# Antibody Fv Variants Against a DUF302 Domain-Containing Protein

The target is a DUF302 domain-containing protein from Gammaproteobacteria.

Target sequence: MTLIRRFLLTLPMLATAALAQNAPLTIDSRYDFAATVTALETAIQEKGMTLFARIDHQAAAKEAGLDMQPATVLIYGSPKAGTPLMQNDPTLALQLPLKVLITENDGKVQVLLNSAEQVVARSNTPYSAVENTLANAEKLIRATVAVQP

Starting Fv, with its heavy chain (HC) and light chain (LC) each numbered sequentially: VH: DVQLQESGPSLVKPSQTLSLTCSVTGDVDDGDAWSWIRKFPGNRLEYMGYVNIDGVTNYNPSLKSRISITRDTSKNQYYLDLNSVTTEDTATYYCANLAGDYWGQGTLVTVSA VL: DIVLTQSPATLSVTPGNSVSLSCRASQSVSVVLHWYQQKSHESPRLLIKFADELMSGIPSRFSGSGSGTDFTLSINSVETEDFGMYFCQQAFVNPRTFGGGTKLEIK

In silico complex, binder last:
């Protein structure tokens, strides 16, 4: 009599859920690539933030004799908003200033960013400490480019 | 709601510095950038510049040697200084947030000897 | 500087009719083109951002279109409160610049 054949381990889907939570947010843009970059730069500045850098990966690839799809990273933020967070938790300095990626594949323009929750996920800073700062930047990005209902 | 009010002199002599204050009241968003715009006789609008929450400024290059925009967050006030004015600086001066959805009433400044 | 040319300079219309106002840029401004209304003795009022995005509280009879260098503000069924000046503004390249305006007046 063999009683050991009755149990089947169904592994929980926790690993799959954890990977999905680590993926960046992806937003389809209502604009073409150049207009998406410009609209985001403008919105960032209008909300009083500073655009620290614009990294044009496609231009850099072309200069090196290589081809790639359009991909531009905007690095942005505010020292007044970010400094208190990094004073309280210095490990956040790895994740700040904020970044947003604009890319185009097969004519589809997408905007990728880490949510405010993802930015603080591996730090000692709870989401509640950033819901009125970093999370507002996420909302601004979405409001600027997402297709409106 | 947010309300903006310009204040300062209505008459300034040539070669002097024009100094204006924008006072912001209501549900103030400290994160906004604040700007100055002027309207000349004949309805021509000119964007002068702005200052953000961190004190970073952006000025119209045509004014860069003469303009200063500053802020005092403790008073919710923003300032325009325009040096070495001439009669061509006669205009209605507005403060506004950079997004352009809040404007002051405007103040007419006449530059005359 | 990017020059914005608005036409016509003056547009006379009978209330109830529809109109279109033109703004043309000296070089591409992408979609970063805004429309303002300024009535007599009032401050400018933002109507439309990014060529076609109607601001909250602006009547749906207003609409915008265009990209690059050619832009249009349309008013369907003009009402008496719509008379005044209309300005386009580009915010694509520093310095931001305004068009010369179109005066909308009663016919």

All structures and outcomes described here are computed predictions, and none has been measured experimentally.

## 1. HC D54S

The substitution HC D54S, in CDR-H2, comes out far behind the starting design in the prediction. Asp54 sits where a target loop enters a helix. It hydrogen-bonds to target Ser78 and to the backbone of Lys80, and lies against Ser78, Pro79 and Lys80. Serine is shorter and uncharged, and probably cannot reproduce this arrangement, although the variant yields no reliable pose in which to check. The starting design remains the current lead.

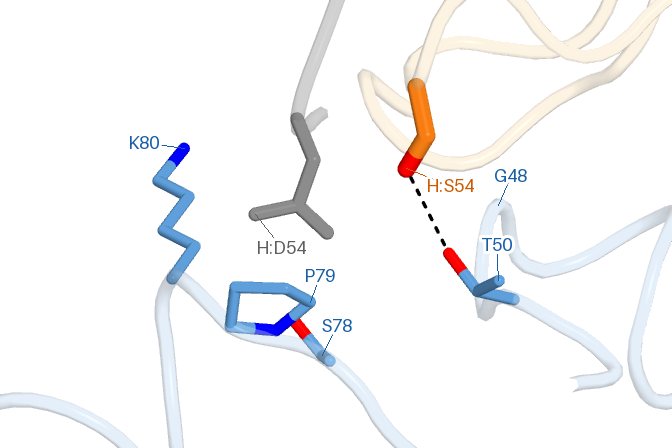
HC D54S beside target Gly48, Thr50, Ser78, Pro79 and Lys80, with the old side chain in gray, the new one in orange and target residues in blue. These views use one predicted model apiece and draw its polar contacts as dashes; only those that persist from model to model count as bonds in the text.

## 2. HC A33L

With HC A33L in CDR-H1, the variant falls far behind the current lead in the prediction. Ala33 only grazes target Gln45, Glu46 and Gly48, at the end of a helix and the turn that follows. The leucine variant cannot be placed on the target with confidence. A plausible reading is that the light contact reflects a narrow space, too small for a branched side chain. Alanine stays.

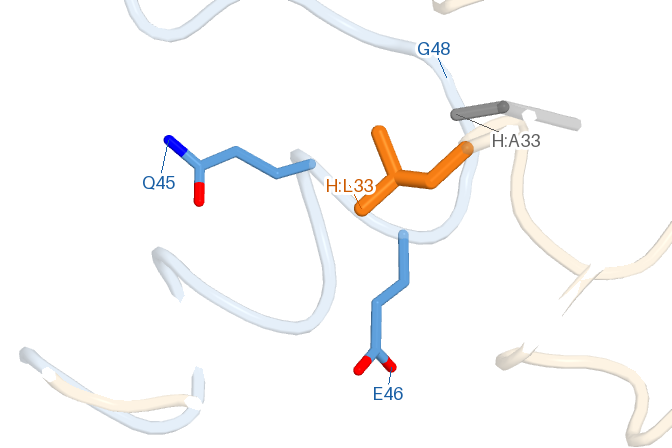
HC A33L near target Gln45, Glu46 and Gly48, with the variant laid onto the earlier design's pose.

## 3. HC unchanged, LC F92V

LC F92V, in CDR-L3, comes out ahead in the prediction. Phe92 rests against target Thr38, whereas the smaller valine makes no consistent contact. Nearby, LC Ser30 gains a hydrogen bond to Thr38 and the backbone of LC Ala91 gains one to target Thr42, while HC Ile53 loses its backbone hydrogen bond to target Lys80.

Removing the aromatic ring may let the light-chain loops settle closer to the target helix and reach its threonines. The variant becomes the current lead.

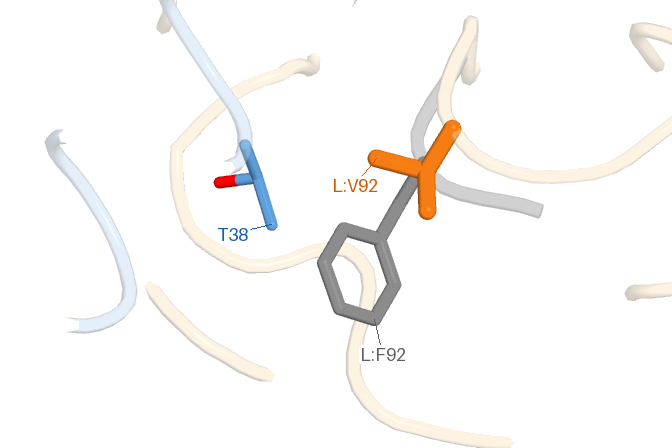
LC F92V beside target Thr38.

## 4. HC D54N

The prediction puts HC D54N far behind the current lead. Asparagine keeps the hydrogen bond to the backbone of target Lys80, but loses the bond to Ser78 and the close packing that aspartate provides. HC Ile53 now leans on Lys80. However, HC Asn52 no longer bonds to target Thr50, HC Ala99 leaves Glu46, and LC Ser30 loses its bond to Thr38.

Since asparagine and aspartate are nearly the same size, the carboxylate itself seems to matter. Both of its oxygens accept hydrogen bonds, and its negative charge suits the start of a helix bearing a lysine. Asp54 is retained.

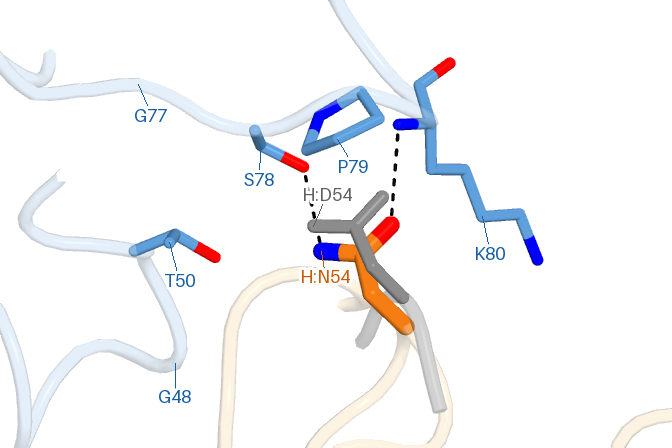
HC D54N with target Gly48, Thr50, Gly77, Ser78, Pro79 and Lys80.

## 5. HC D54S with LC Val92

Tried again, now in the presence of LC Val92, HC D54S once more comes out far behind in the prediction. This time a pose is available. Serine only brushes target Pro79 and Lys80, and forms none of aspartate's hydrogen bonds to Ser78 or the Lys80 backbone. A short, neutral hydroxyl appears to be a poor stand-in for the carboxylate in either background, and the current lead is unchanged.

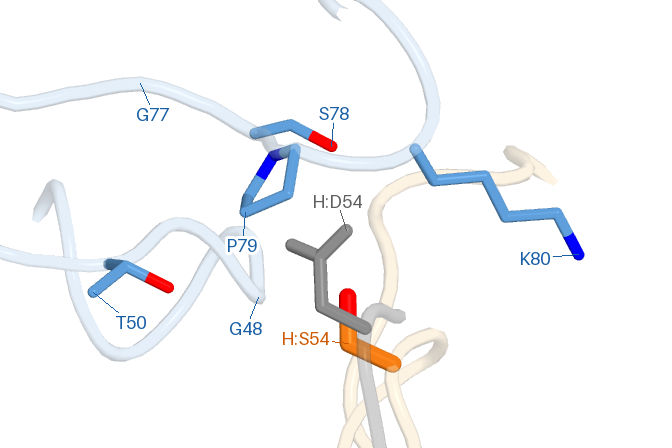
HC D54S with target Gly48, Thr50, Gly77, Ser78, Pro79 and Lys80.

## 6. HC D54P

HC D54P leaves the variant far behind the current lead in the prediction. Proline makes no lasting contact with the segment from target Ser78 to Lys80. Neighbouring HC Asn52 also loses its hydrogen bonds to the Gly48 backbone and Thr50, along with its packing against Gly48. Elsewhere, HC Tyr50 bonds to target Gln45, and LC Phe50 gains a backbone hydrogen bond to Tyr31 and contact with Ala43, but these do not compensate.

Like serine and asparagine, proline lacks the carboxylate, and its ring may additionally distort CDR-H2. The substitution is dropped.

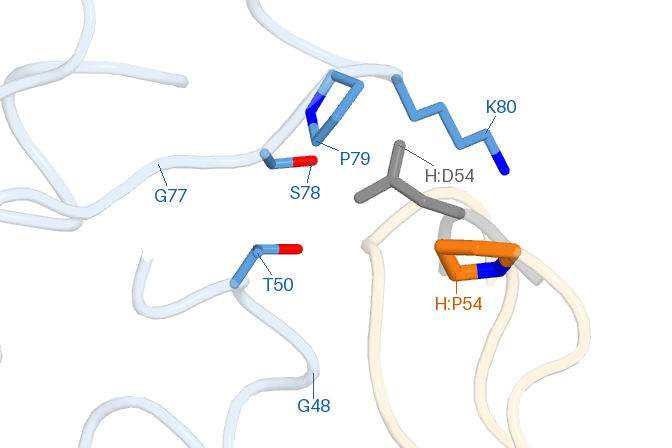
HC D54P with target Gly48, Thr50, Gly77, Ser78, Pro79 and Lys80.

## 7. LC V31G

In CDR-L1, LC V31G comes out behind in the prediction. Val31 lies against target Tyr31 and Ala35, whereas glycine retains only a faint contact with Ala35. LC Ser30 picks up contact with Ala35 but gives up its hydrogen bond to Thr38. The likely cost is the loss of a nonpolar side chain covering this hydrophobic patch, perhaps compounded by a more flexible loop. Valine stays.

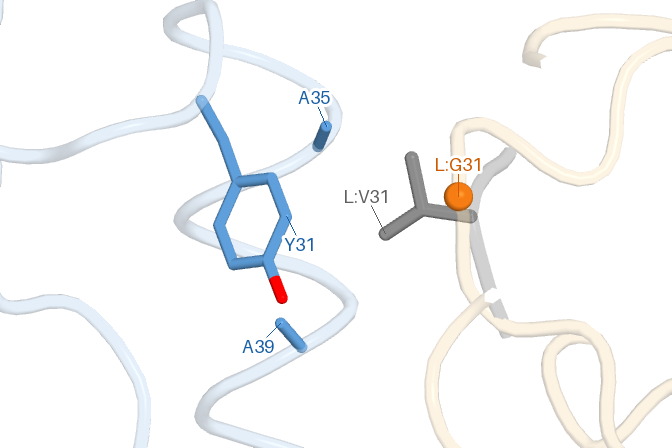
LC V31G near target Tyr31, Ala35 and Ala39.

## 8. LC S30A

The LC S30A variant is about level with the current lead in the prediction. Ser30 touches and hydrogen-bonds to target Thr38. Alanine cannot form that bond, but rests against both Ala35 and Thr38, and a salt bridge appears between HC Asp29 and target Lys47. The serine hydroxyl therefore seems dispensable, possibly because the new contacts offset its loss. The substitution is not carried forward.

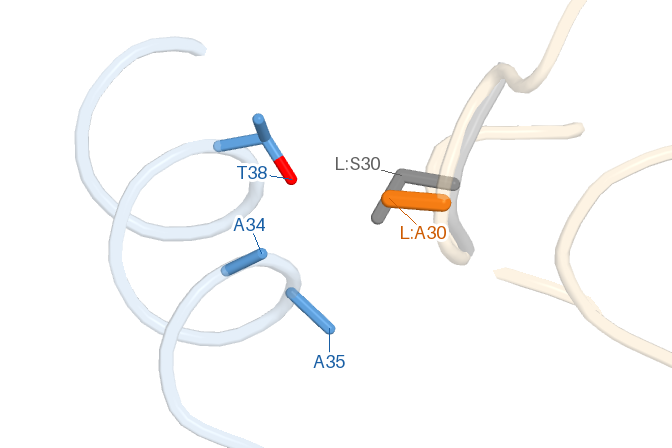
LC S30A beside target Ala34, Ala35 and Thr38.

## 9. LC R96K

LC R96K, in CDR-L3, comes out neither ahead nor behind in the prediction. Arg96 packs against target Glu46 and forms a salt bridge with it, and lysine preserves the bridge without the packing. LC Phe50 and Val92 gain contact with target Ala43 and Thr38 respectively, while the hydrogen bonds from LC Ser30 to Thr38 and from the Ala91 backbone to Thr42 disappear.

Positive charge opposite Glu46 may matter more than which basic residue supplies it, though no neutral replacement tests this. The current lead keeps arginine.

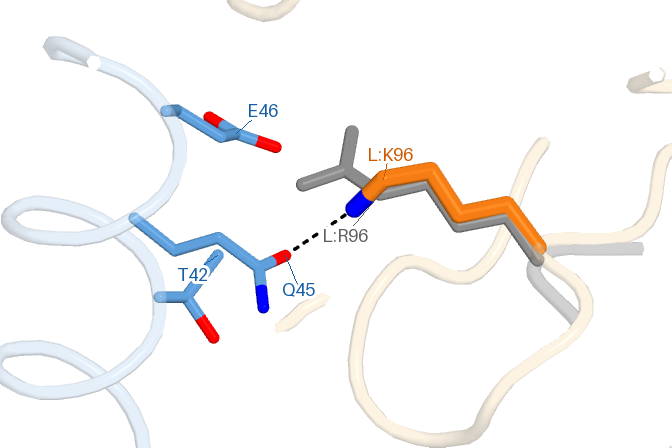
LC R96K near target Thr42, Gln45 and Glu46.

## 10. LC S30E

With LC S30E, the variant comes out ahead in the prediction. Glutamate gives up serine's hydrogen bond to target Thr38 but extends along the helix, lying against Ala34, Ala35 and Thr38. It also brings its negative charge close to target Asp32, which would ordinarily be unfavorable. The salt bridge between HC Asp29 and target Lys47 appears again.

That bridge also accompanies alanine at this position without any advantage, so the longer side chain's wider coverage of the helix is the more plausible explanation. This variant becomes the current lead.

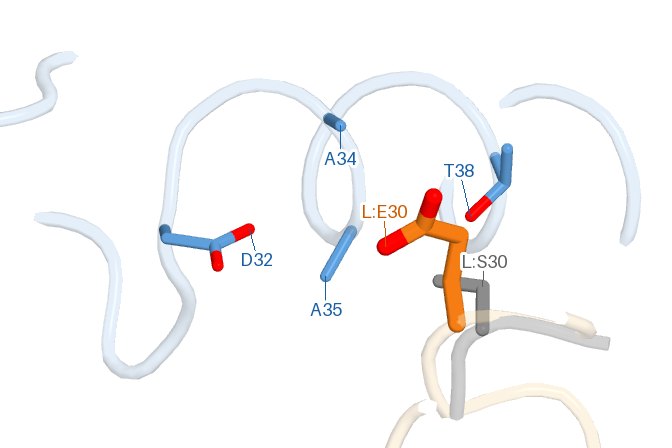
LC S30E with target Asp32, Ala34, Ala35 and Thr38.

## 11. HC G31D and LC V32A

Together, HC G31D and LC V32A come out ahead of the current lead in the prediction. In CDR-H1, Gly31 forms a backbone-to-backbone hydrogen bond with target Gly48, whereas aspartate only skims Lys47 and Gly48. In CDR-L1, Val32 contacts target Thr38 and Thr42, and alanine keeps only Thr42. LC Val92 now reaches Thr38, and the bridge from HC Asp29 to Lys47 is lost.

These contacts, mostly losses, do not explain the gain, and neither substitution is tested alone, so neither can take the credit. Both pass into the current lead.

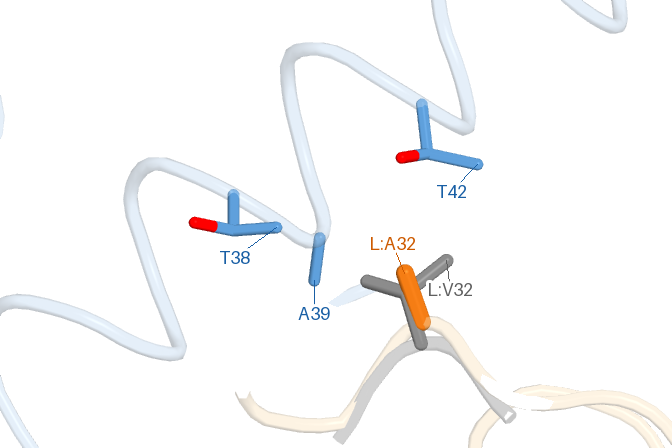
LC V32A beside target Thr38, Ala39 and Thr42.

## 12. HC A33Y

The prediction places HC A33Y far behind the current lead. Ala33 makes only glancing contact with target Gln45 and Gly48, and with tyrosine in its place no dependable pose emerges. The result matches that for leucine, suggesting that this position has little room for bulk, whether aliphatic or aromatic. Alanine is kept.

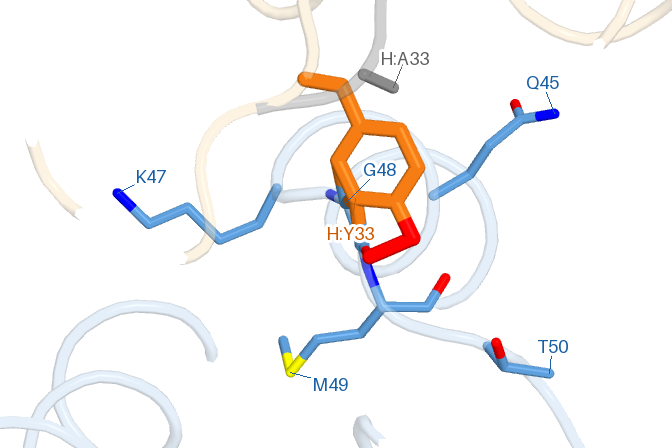
HC A33Y near target Gln45, Lys47, Gly48, Met49 and Thr50.

## 13. LC V29I

LC V29I, in CDR-L1, finishes roughly even with the current lead in the prediction. Valine and isoleucine are both only marginally in touch with target Thr38, and the one difference elsewhere is that HC Ala99 loses contact with Glu46. The position probably supports the loop more than the interface, so an extra methylene changes little. Valine is retained.

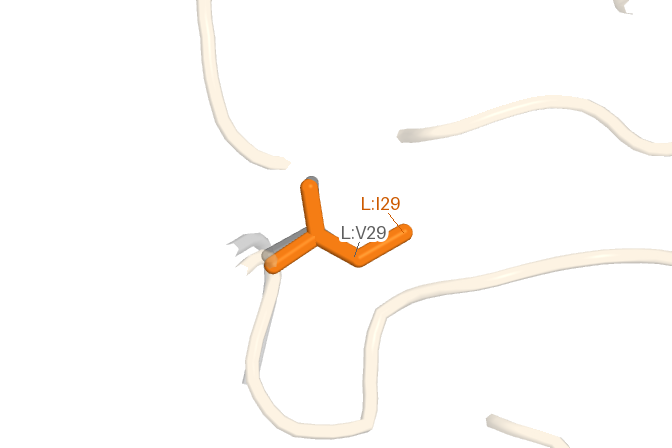
LC V29I, with no target residue close enough to be drawn.

## 14. HC N52S

For HC N52S, in CDR-H2, the prediction is essentially a tie. Asn52 rests on target Gly48 and hydrogen-bonds to Thr50 in the following strand, while the shorter serine scarcely reaches Gly48. Meanwhile, HC Tyr50 packs against and bonds to target Gln45, LC Arg96 also bonds to Gln45, and HC Ala99 leaves Glu46. The new interactions with Gln45 may balance what is lost. The current lead keeps asparagine.

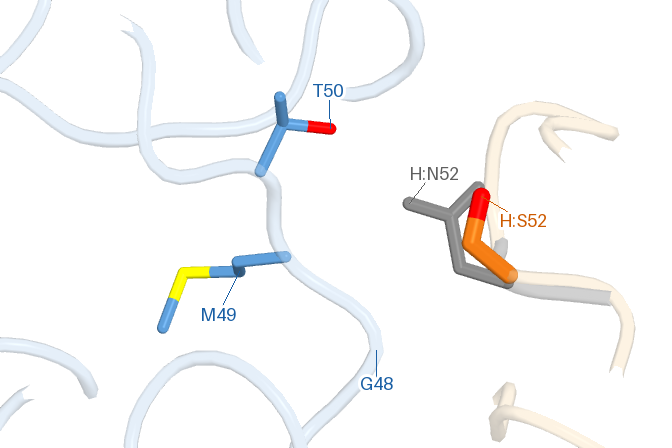
HC N52S near target Gly48, Met49 and Thr50.

## 15. HC D54Y and LC E30R

The combination of HC D54Y and LC E30R comes out far behind in the prediction. The variant has no trustworthy pose. It replaces the aspartate that bonds to target Ser78 and the Lys80 backbone, as well as the glutamate lying along Ala34, Ala35 and Thr38.

Arginine might be expected to suit nearby target Asp32, but its effect cannot be separated from that of tyrosine. Given the earlier replacements of Asp54, losing that carboxylate could be enough to account for the result. Neither substitution is adopted.

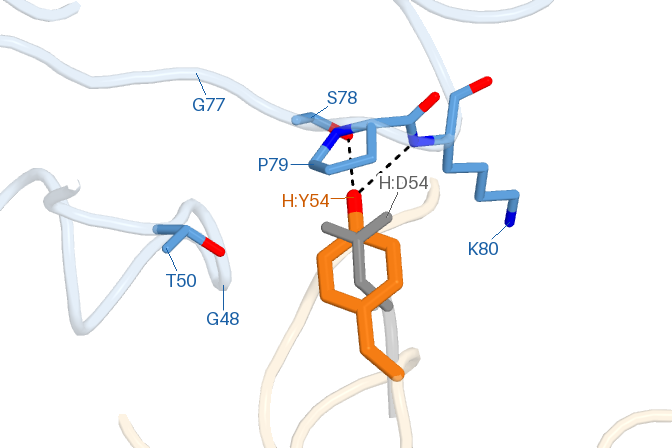
HC D54Y with target Gly48, Thr50, Gly77, Ser78, Pro79 and Lys80.

## 16. HC D30N

HC D30N, in CDR-H1, stays about level with the current lead in the prediction. Asp30 forms a salt bridge with target Lys80, and asparagine has no persistent target contact. The bridge thus appears to contribute little, perhaps because water competes for the charged groups. The same exchange is very costly at HC position 54, so the value of a carboxylate seems to depend on its setting. Asp30 is retained.

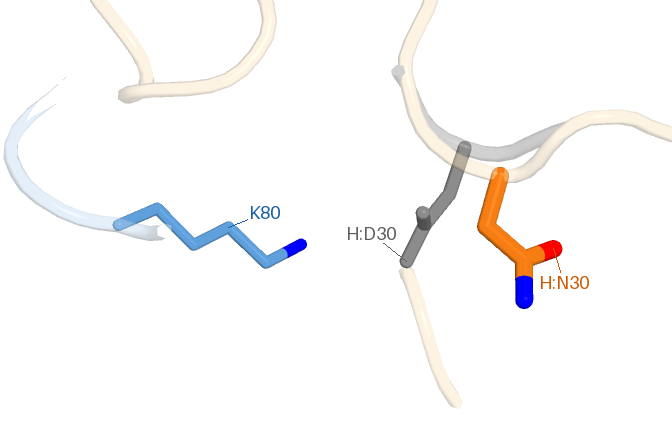
HC D30N beside target Lys80.

## The final design

The best design overall is variant 11, which carries HC G31D with LC S30E, V32A and F92V. It comes out far ahead of the starting design in the prediction, and its interface is modelled with confidence.

Final sequence: VH: DVQLQESGPSLVKPSQTLSLTCSVTGDVDDDDAWSWIRKFPGNRLEYMGYVNIDGVTNYNPSLKSRISITRDTSKNQYYLDLNSVTTEDTATYYCANLAGDYWGQGTLVTVSA VL: DIVLTQSPATLSVTPGNSVSLSCRASQSVEVALHWYQQKSHESPRLLIKFADELMSGIPSRFSGSGSGTDFTLSINSVETEDFGMYFCQQAVVNPRTFGGGTKLEIK

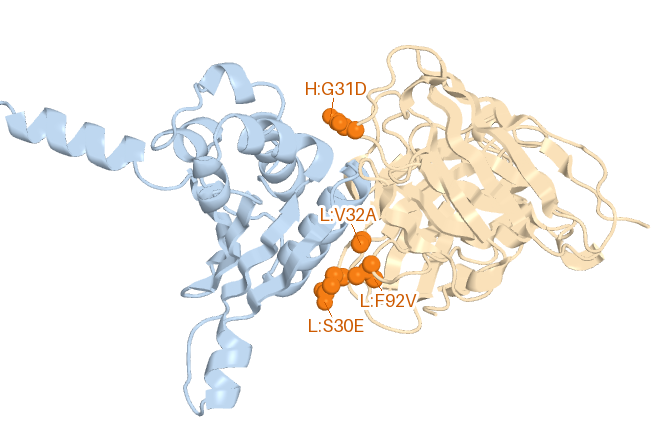
The whole final complex, with the target in pale blue, the binder in pale orange and the side chains that differ from the start as orange spheres.

## What the target wants from a binder

The predictions most clearly favor aspartate at HC position 54, hydrogen-bonded to target Ser78 and the Lys80 backbone. Serine, asparagine and proline all fall far behind. They also favor keeping HC Ala33 small opposite target Gln45 and Gly48, avoiding leucine and tyrosine.

Along the target helix, the predictions favor the longer glutamate at LC position 30, against Ala34, Ala35 and Thr38, and a nonpolar valine over glycine at LC position 31, against Tyr31 and Ala35. At LC position 92, compact valine is preferred to phenylalanine. HC Asp31 and LC Ala32 are supported only as a pair.

Target Glu46 is met by LC Arg96, for which lysine serves about equally well, and by LC His34 and HC Leu98 and Ala99. LC Phe50 covers target Ala39, Thr42 and Ala43, while LC Asp52 and Glu53 form salt bridges with Arg30. Apart from Arg96, these positions are untested.

The modelled interface tolerates modest changes at HC positions 30 and 52 and LC position 29. Overall, the predictions favor close packing along the helix and a well-placed carboxylate at Ser78 and Lys80, without added bulk near Gly48.